# Editing a minibinder against an IrrE N-terminal-like domain

The surface covered by the binder lay near the C-terminal end of the target, an IrrE N-terminal-like domain-containing protein from Alphaproteobacteria. There, helices and loops presented hydrophobic side chains among charged ones.

Target sequence: MARLSIPQLPPYAAEAIARHQVEAPVKLGAIANDLGVKVVISDLPLAVSGMLVLDKDDRQTWTIKVNRHEHRNRQRFTIAHEIAHYVLHRDVIGNELVDDTFYRSGLSERREYEANALAAEILMPWHLITQLMRNGERDVDKLAEALQVSPAAMNIRLGVLT

Starting binder, 64 residues: NVTEEEAQARGEEGYEILKFLYATNPKIPYEIVDHEIFPLKKKAPDGNSDTYVAVIDLTLRRKQ

Co-folded model of the target and the binder:
């Protein structure tokens, strides 16, 4: 199945991601930790899914803030999305990026597409999907459950046309 | 709704098409070295029943 191209990752980022994609579900906290990025659950405005911010005092530590009021699977996709921005787009976001579910989610359509594509690769790597299917899991909703993603995200990943 | 057996058969037909495409298109830099068909259960559009789709998993090798 053909896929759209994602920019090549720096080796340190590719290694950090791959190290934690050995078994489902993918442990995003471990990936963030290996990248030196903090992850916190915060009270954010209803329209804001997450933020990626640089610590003003030390100017070295990046933090992903995730909206406390969202479902766990949505929070996981947001974390993966912000990791993708951290890895791919730091040079263009300055000191912070606010990801808005409706209007402020993208500096450009291409960059948001890239972040979503990498988030999917992080959360739903094909080798884990194939492993689950070979081990007998042939139900799309159960695949989504095993990887702790939404059924919608799983369907998109599988390229299922109805 | 598509049955599991029907999905498997459609997957096998799809694989034959892919095999032909890879064998005859010189611009594709890959050859197929293995494949597997997975019929997957999902909710039908009506939300009340199950249907099946086939995922065709190809193992590829870059041509020399």
């Amino acid at each position: 199945m053909a896929r759209l191209s994602i920019p090549q990752l720096p080796p340190y980022a590719a290694e950090a991601i791959a190290r934690h994609q050995v078994e489902a579900p993918v442990k995003l906290g471990a990936i963030a930790n290996d990248l030196g990025v903090k992850v916190v659950i915060s009270d954010l405005p209803l329209a804001v899914s997450g933020m990626l911010v640089l610590d003003k005092d030390d100017r070295q530590t990046w933090t992903i803030k995730v909206n406390r009021h969202e479902h766990r699977n949505r929070q996981r996709f947001t974390i993966a999305h912000e990791i993708a921005h951290y890895v791919l787009h730091r040079d263009v976001i300055g000191n912070e990026l606010v990801d808005d579910t409706f209007y402020r989610s993208g500096l450009s359509e291409r960059r948001e597409y890239e972040a979503n594509a990498l988030a999917a690769e992080i959360l739903m790597p094909w080798h884990l999907i194939t492993q689950l299917m070979r081990n007998g899991e042939r139900d799309v909703d159960k695949l989504a459950e095993a990887l702790q993603v939404s059924p919608a995200a799983m369907n998109i990943r599988l390229g299922v046309l109805t | 709704n598509v049955t599991e057996e029907e999905a498997q058969a459609r997957g096998e037909e799809g694989y034959e098409i892919l095999k032909f495409l890879y064998a005859t298109n010189p611009k594709i830099p890959y050859e197929i070295v293995d494949h597997e068909i997975f019929p997957l259960k999902k909710k039908a559009p009506d939300g009340n029943s199950d249907t099946y789709v086939a995922v065709i998993d190809l193992t590829l090798r870059r041509k020399q």

The binder's first strand ran along the target's R138 to V140 loop, with its second strand also touching the target. All structures here were modeled, so every binding effect is a prediction rather than a measurement. Each candidate carried one edit to the binder and was compared with the incumbent, the best design so far.

## V to F at position 53

V53, on the second strand, touched the target's V160. The candidate bearing F was predicted to outperform the starting design and became the incumbent. The ring reached target V140 and L158 as well, probably covering hydrophobic surface that valine was too short to reach.

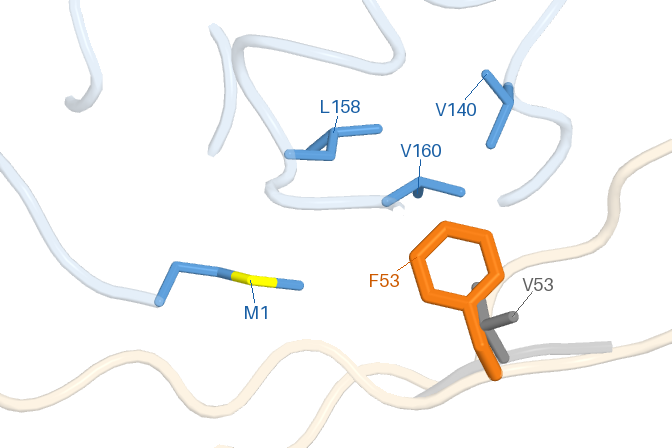
V to F at position 53 near target V140, L158 and V160, with the old side chain gray, the new one orange and target residues blue. Throughout, dashed lines are the polar contacts of just the one model drawn; the text goes by what most predictions agree on, which may be fewer bonds.

## F to Y at position 53

The newly installed F53 rested against target V140, L158 and V160. In silico, Y lowered affinity sharply. No reliable binding arrangement emerged, perhaps because the added hydroxyl was crowded or lacked a hydrogen-bond partner among these nonpolar residues.

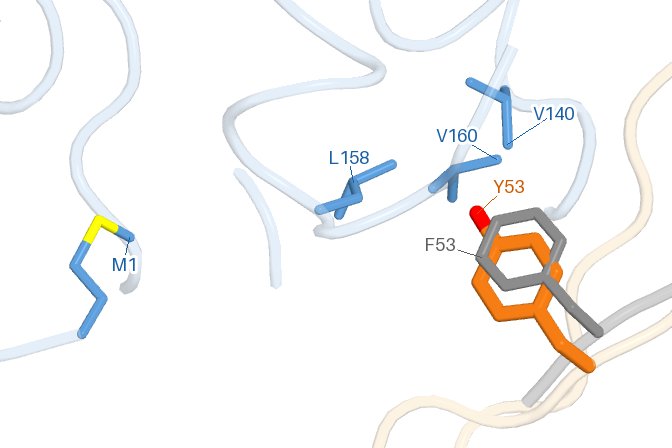
F to Y at position 53, beside target V140, L158 and V160.

## F to Y at position 38

F38, on the first strand, lay against target M133 and R134. Predicted binding with Y was worse than the incumbent's. Tyrosine kept those contacts, touched R138 and hydrogen-bonded to R134. However, binder E36 lost its salt bridge to R134, and binder D57 its hydrogen bond to target T130. The new bond may have cost more than it returned.

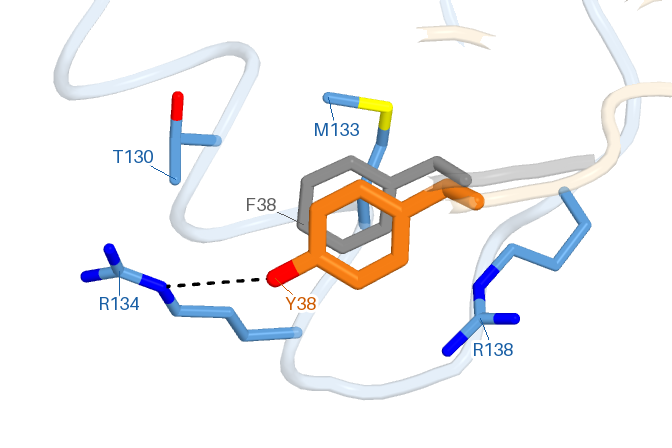
F to Y at position 38, with target T130, M133, R134 and R138.

## K to N at position 41

K41, on the first strand, formed backbone-to-backbone hydrogen bonds with target R138 and V140, and lay against D139 in a salt bridge. The candidate bearing N was predicted to underperform the incumbent. Asparagine preserved the backbone pairing, touched D139 and hydrogen-bonded to its backbone, but the lost charge pairing probably mattered more. Binder D57's bond to target T130 also disappeared.

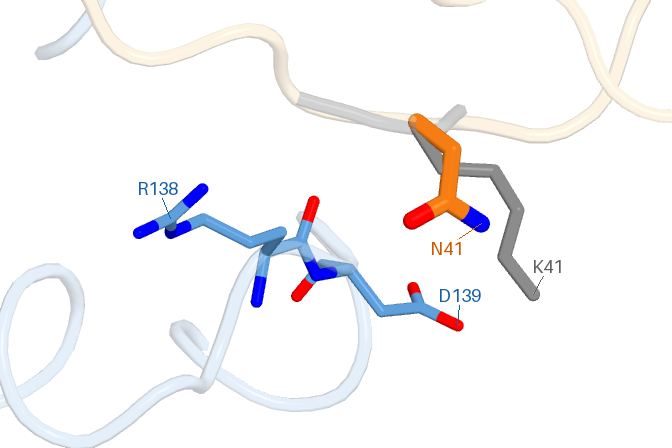
K to N at position 41, near target R138 and D139.

## L to G at position 40

L40, on the first strand, nestled among target M133, R138, V140 and L158. In silico, G caused a large drop in affinity. The binder could not be placed with confidence. Glycine presumably left this largely hydrophobic pocket empty and made the strand more flexible.

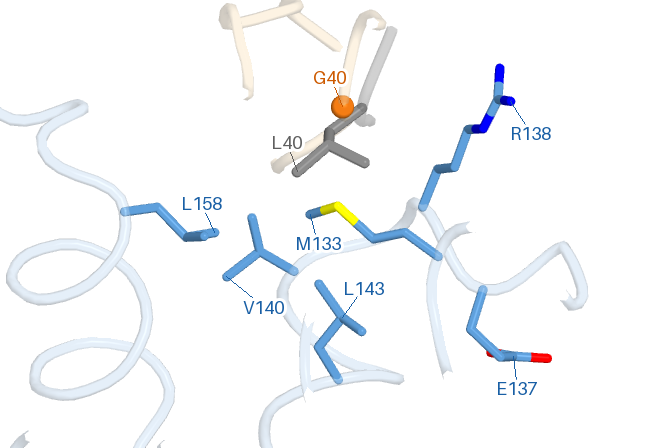
L to G at position 40, among target M133, R138, V140, L143 and L158.

## K to E at position 41

K41 offered a positive charge to target D139. With E, modeled binding fell below the incumbent's. The backbone pairing survived, but glutamate no longer touched D139, which would be expected to repel it, and binder D57 lost its bond to target T130. Binder K42 gained a salt bridge to target D141 and a hydrogen bond to N155, while binder K43 bridged to D139, apparently without compensating.

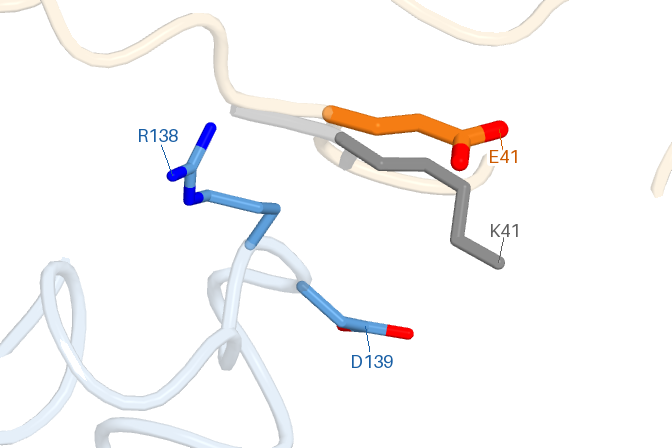
K to E at position 41, near target R138 and D139.

## K to A at position 42

K42, on the first strand, touched target V140 and V160. The candidate bearing A was predicted to perform like the incumbent, so K stayed. Alanine retained only the V140 contact, and binder D57's bond to target T130 was lost. Neither that bond nor the long lysine side chain seemed essential.

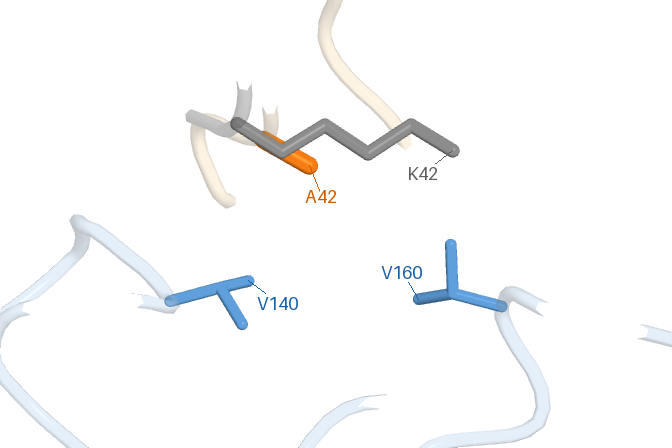
K to A at position 42, beside target V140 and V160.

## F to I at position 38

The F38 ring covered target M133 and R134. In silico, I reduced affinity greatly. The modeled complex was too uncertain to interpret. Isoleucine is hydrophobic too, but its shorter, branched shape probably could not replace a flat ring against methionine and arginine.

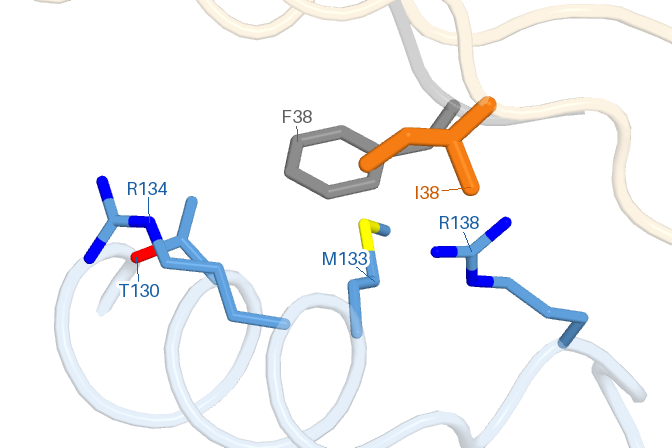
F to I at position 38, with target T130, M133, R134 and R138.

## L to W at position 40

L40 occupied the pocket lined by target M133, R138, V140 and L158. Predicted binding with W was far worse than the incumbent's. No dependable bound structure was found, plausibly because tryptophan was too bulky. Together with glycine, this suggested a pocket selective for size.

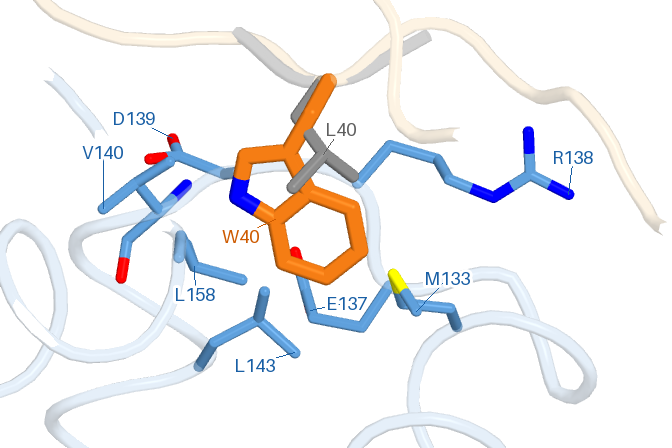
L to W at position 40, overlaid on the earlier design's pose, with target M133, R138, V140 and L158.

## A to N at position 54

A54, on the second strand, had no consistent contact with the target. The candidate bearing N was predicted to underperform the incumbent by a wide margin. Its placement was uncertain, and target contacts offered no explanation. Asparagine, which tends to suit strands poorly, may have disturbed the binder's own fold.

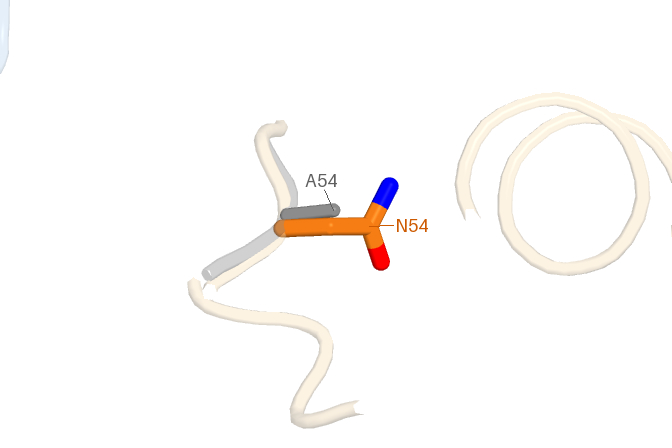
A to N at position 54, with no target residue close enough to draw.

## K to Q at position 41

K41 paired with the target loop through both its backbone and its charge. In silico, Q lowered affinity. Only the backbone bonds remained at this position. Binder K42 gained interactions with target D141 and N155, while binder L40 and F53 lost touch with target L158. Every replacement for K41 had removed its salt bridge to D139, making that the likeliest shared cause.

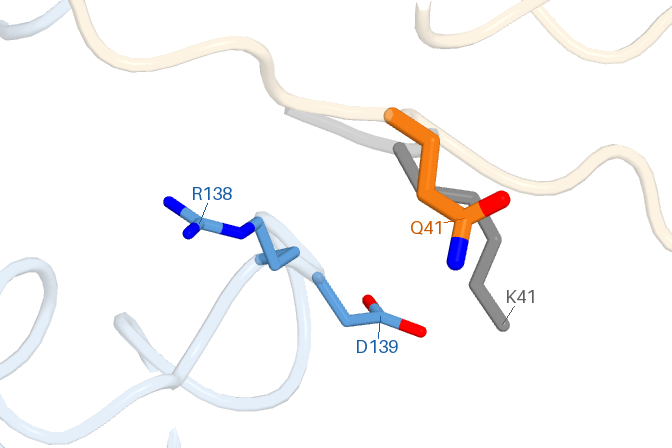
K to Q at position 41, near target R138 and D139.

## A to K at position 9

A9, in the binder's first helix, made no steady target contact. Modeled binding with K was weaker than the incumbent's. Lysine made no steady contact either, yet binder K41 lost its salt bridge to target D139, and binder F53 its contact with target L158. Any effect was presumably indirect.

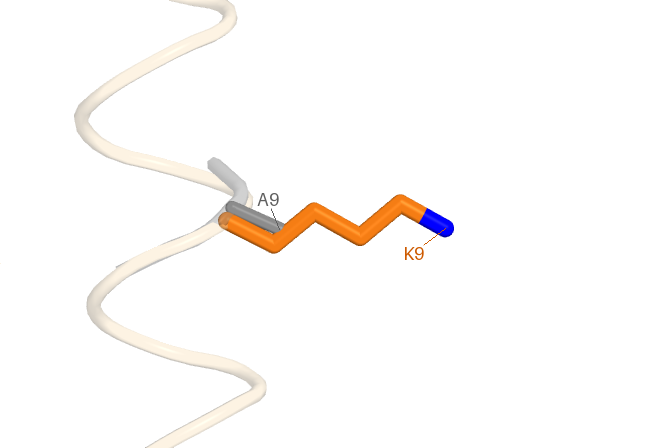
A to K at position 9, with no target residue in range.

## P to V at position 39

P39, on the first strand, only grazed target R138. The candidate bearing V was predicted to outperform the incumbent and replaced it. Valine grazed R138 just as lightly, so contacts did not explain the gain. Unlike proline, valine favors strands and has a backbone NH, which may have steadied the segment carrying binder F38, L40 and K41.

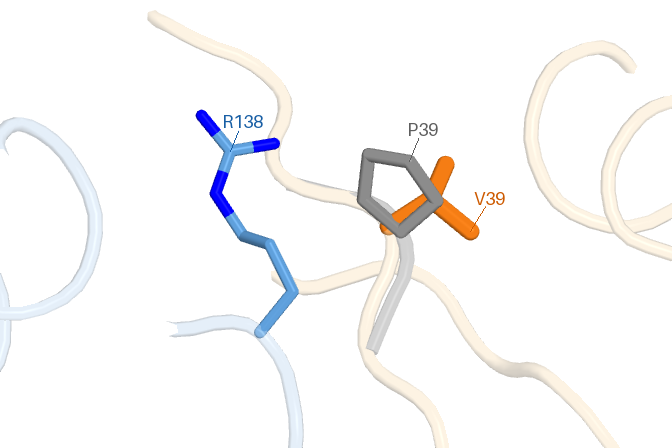
P to V at position 39, beside target R138.

## N to D at position 25

N25 sat in a binder loop without lasting target contact. In silico, D left affinity about the same and was not kept. Aspartate also stayed off the target, so its charge probably had little to act on.

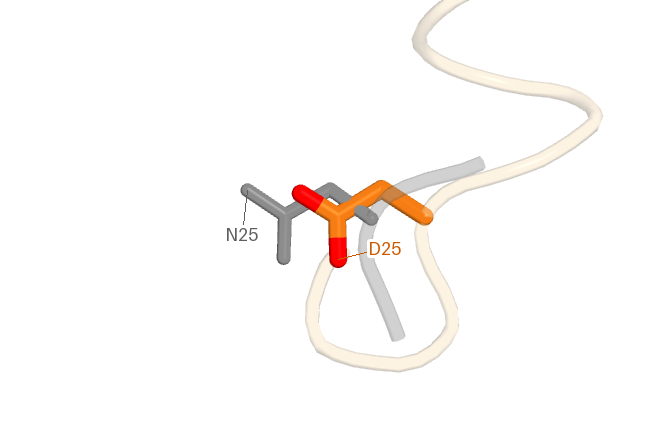
N to D at position 25, with no target residue nearby.

## A to K at position 9, alongside V39

In the incumbent carrying V39, helical A9 still had no steady target contact. Predicted binding with K was on par with the incumbent's, and A stayed. Lysine again found no target partner. The earlier penalty may have depended on P39 or reflected variability in the predictions.

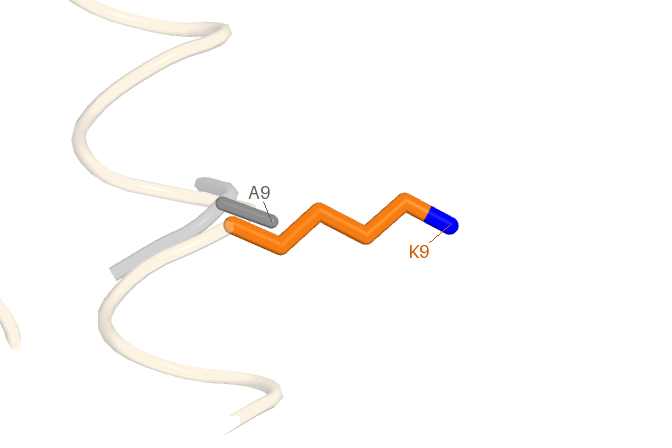
A to K at position 9, with no target residue close enough to show.

## D to V at position 57

D57, on the second strand, hydrogen-bonded to target T130 and formed a salt bridge with R134. The candidate bearing V was predicted to outperform the incumbent and took its place. Valine gave up both interactions and merely brushed T130 and M133, while binder F38 lost a contact it had made with T130. The gain may instead have come from valine's strand preference, or from no longer stripping water from a charged group.

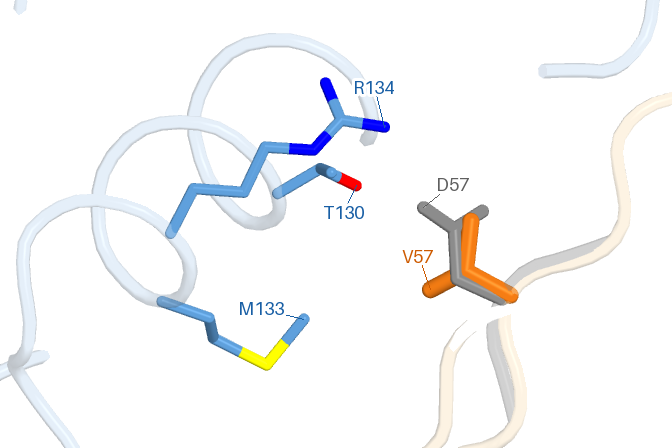
D to V at position 57, with target T130, M133 and R134.

## N to I at position 48

N48, in a binder loop, had no regular contact with the target. In silico, I left affinity essentially unchanged, so N remained. Isoleucine did not engage the target either, and added hydrophobicity presumably earned nothing without a surface to cover.

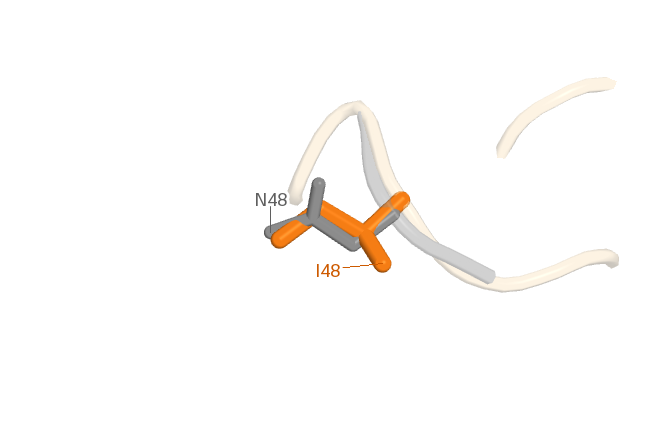
N to I at position 48, with no target residue in range.

## L to D at position 40

L40 filled the space between target M133, R138, V140 and L158. Modeled binding with D was far poorer than the incumbent's. No trustworthy complex resulted. Despite the nearby arginine, burying a short, charged side chain in this mostly nonpolar pocket was probably too costly.

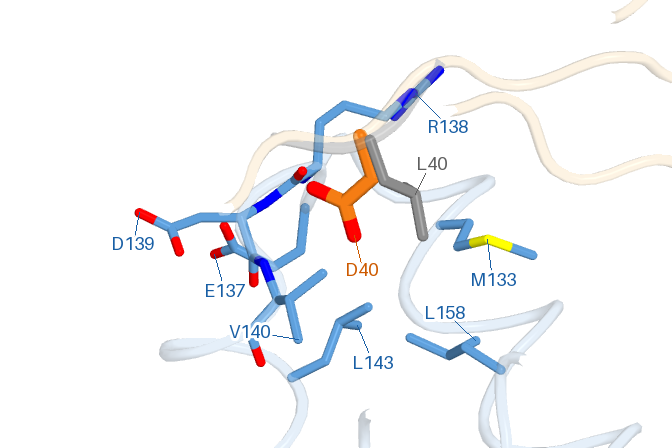
L to D at position 40, overlaid on the earlier design's pose, with target M133, R138, V140 and L158.

## The final design

The best design combined V to F at position 53, P to V at position 39 and D to V at position 57. It was predicted to bind far better than the starting design, with a confidently modeled interface.

Final binder: NVTEEEAQARGEEGYEILKFLYATNPKIPYEIVDHEIFVLKKKAPDGNSDTYFAVIVLTLRRKQ

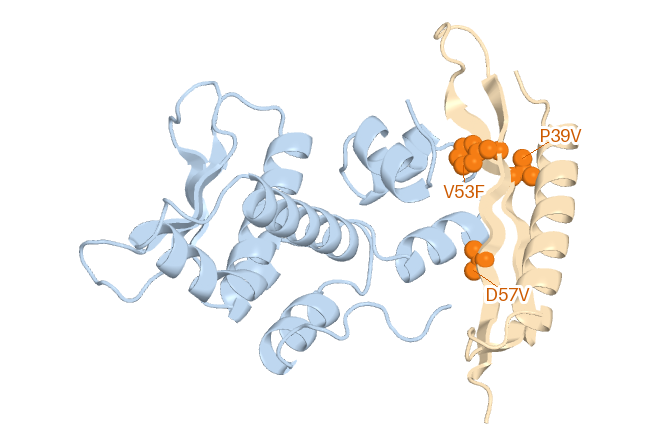
The whole final complex, with the target pale blue, the binder pale orange and side chains differing from the start as orange spheres.

## What this target wants from a binder

The predictions favored a binder strand paired with the backbone of target R138 and V140, supported by closely fitting hydrophobic side chains. Binder position 40 called for leucine against target M133, R138, V140 and L158. Phenylalanine was preferred at position 38, against target M133, R134 and R138, and at position 53, against V140, L158 and V160. Position 41 favored a positive charge facing target D139.

Valine was favored at binder positions 39 and 57, possibly for strand stability, while position 42 tolerated alanine. Binder E36 bridged to target R134 and binder V55 touched target W126, though neither was tested.

The predictions argued against emptying, overfilling or charging the pocket at position 40, adding a hydroxyl to either interface phenylalanine, replacing the ring at 38 with isoleucine, removing the positive charge at 41, or putting asparagine at 54.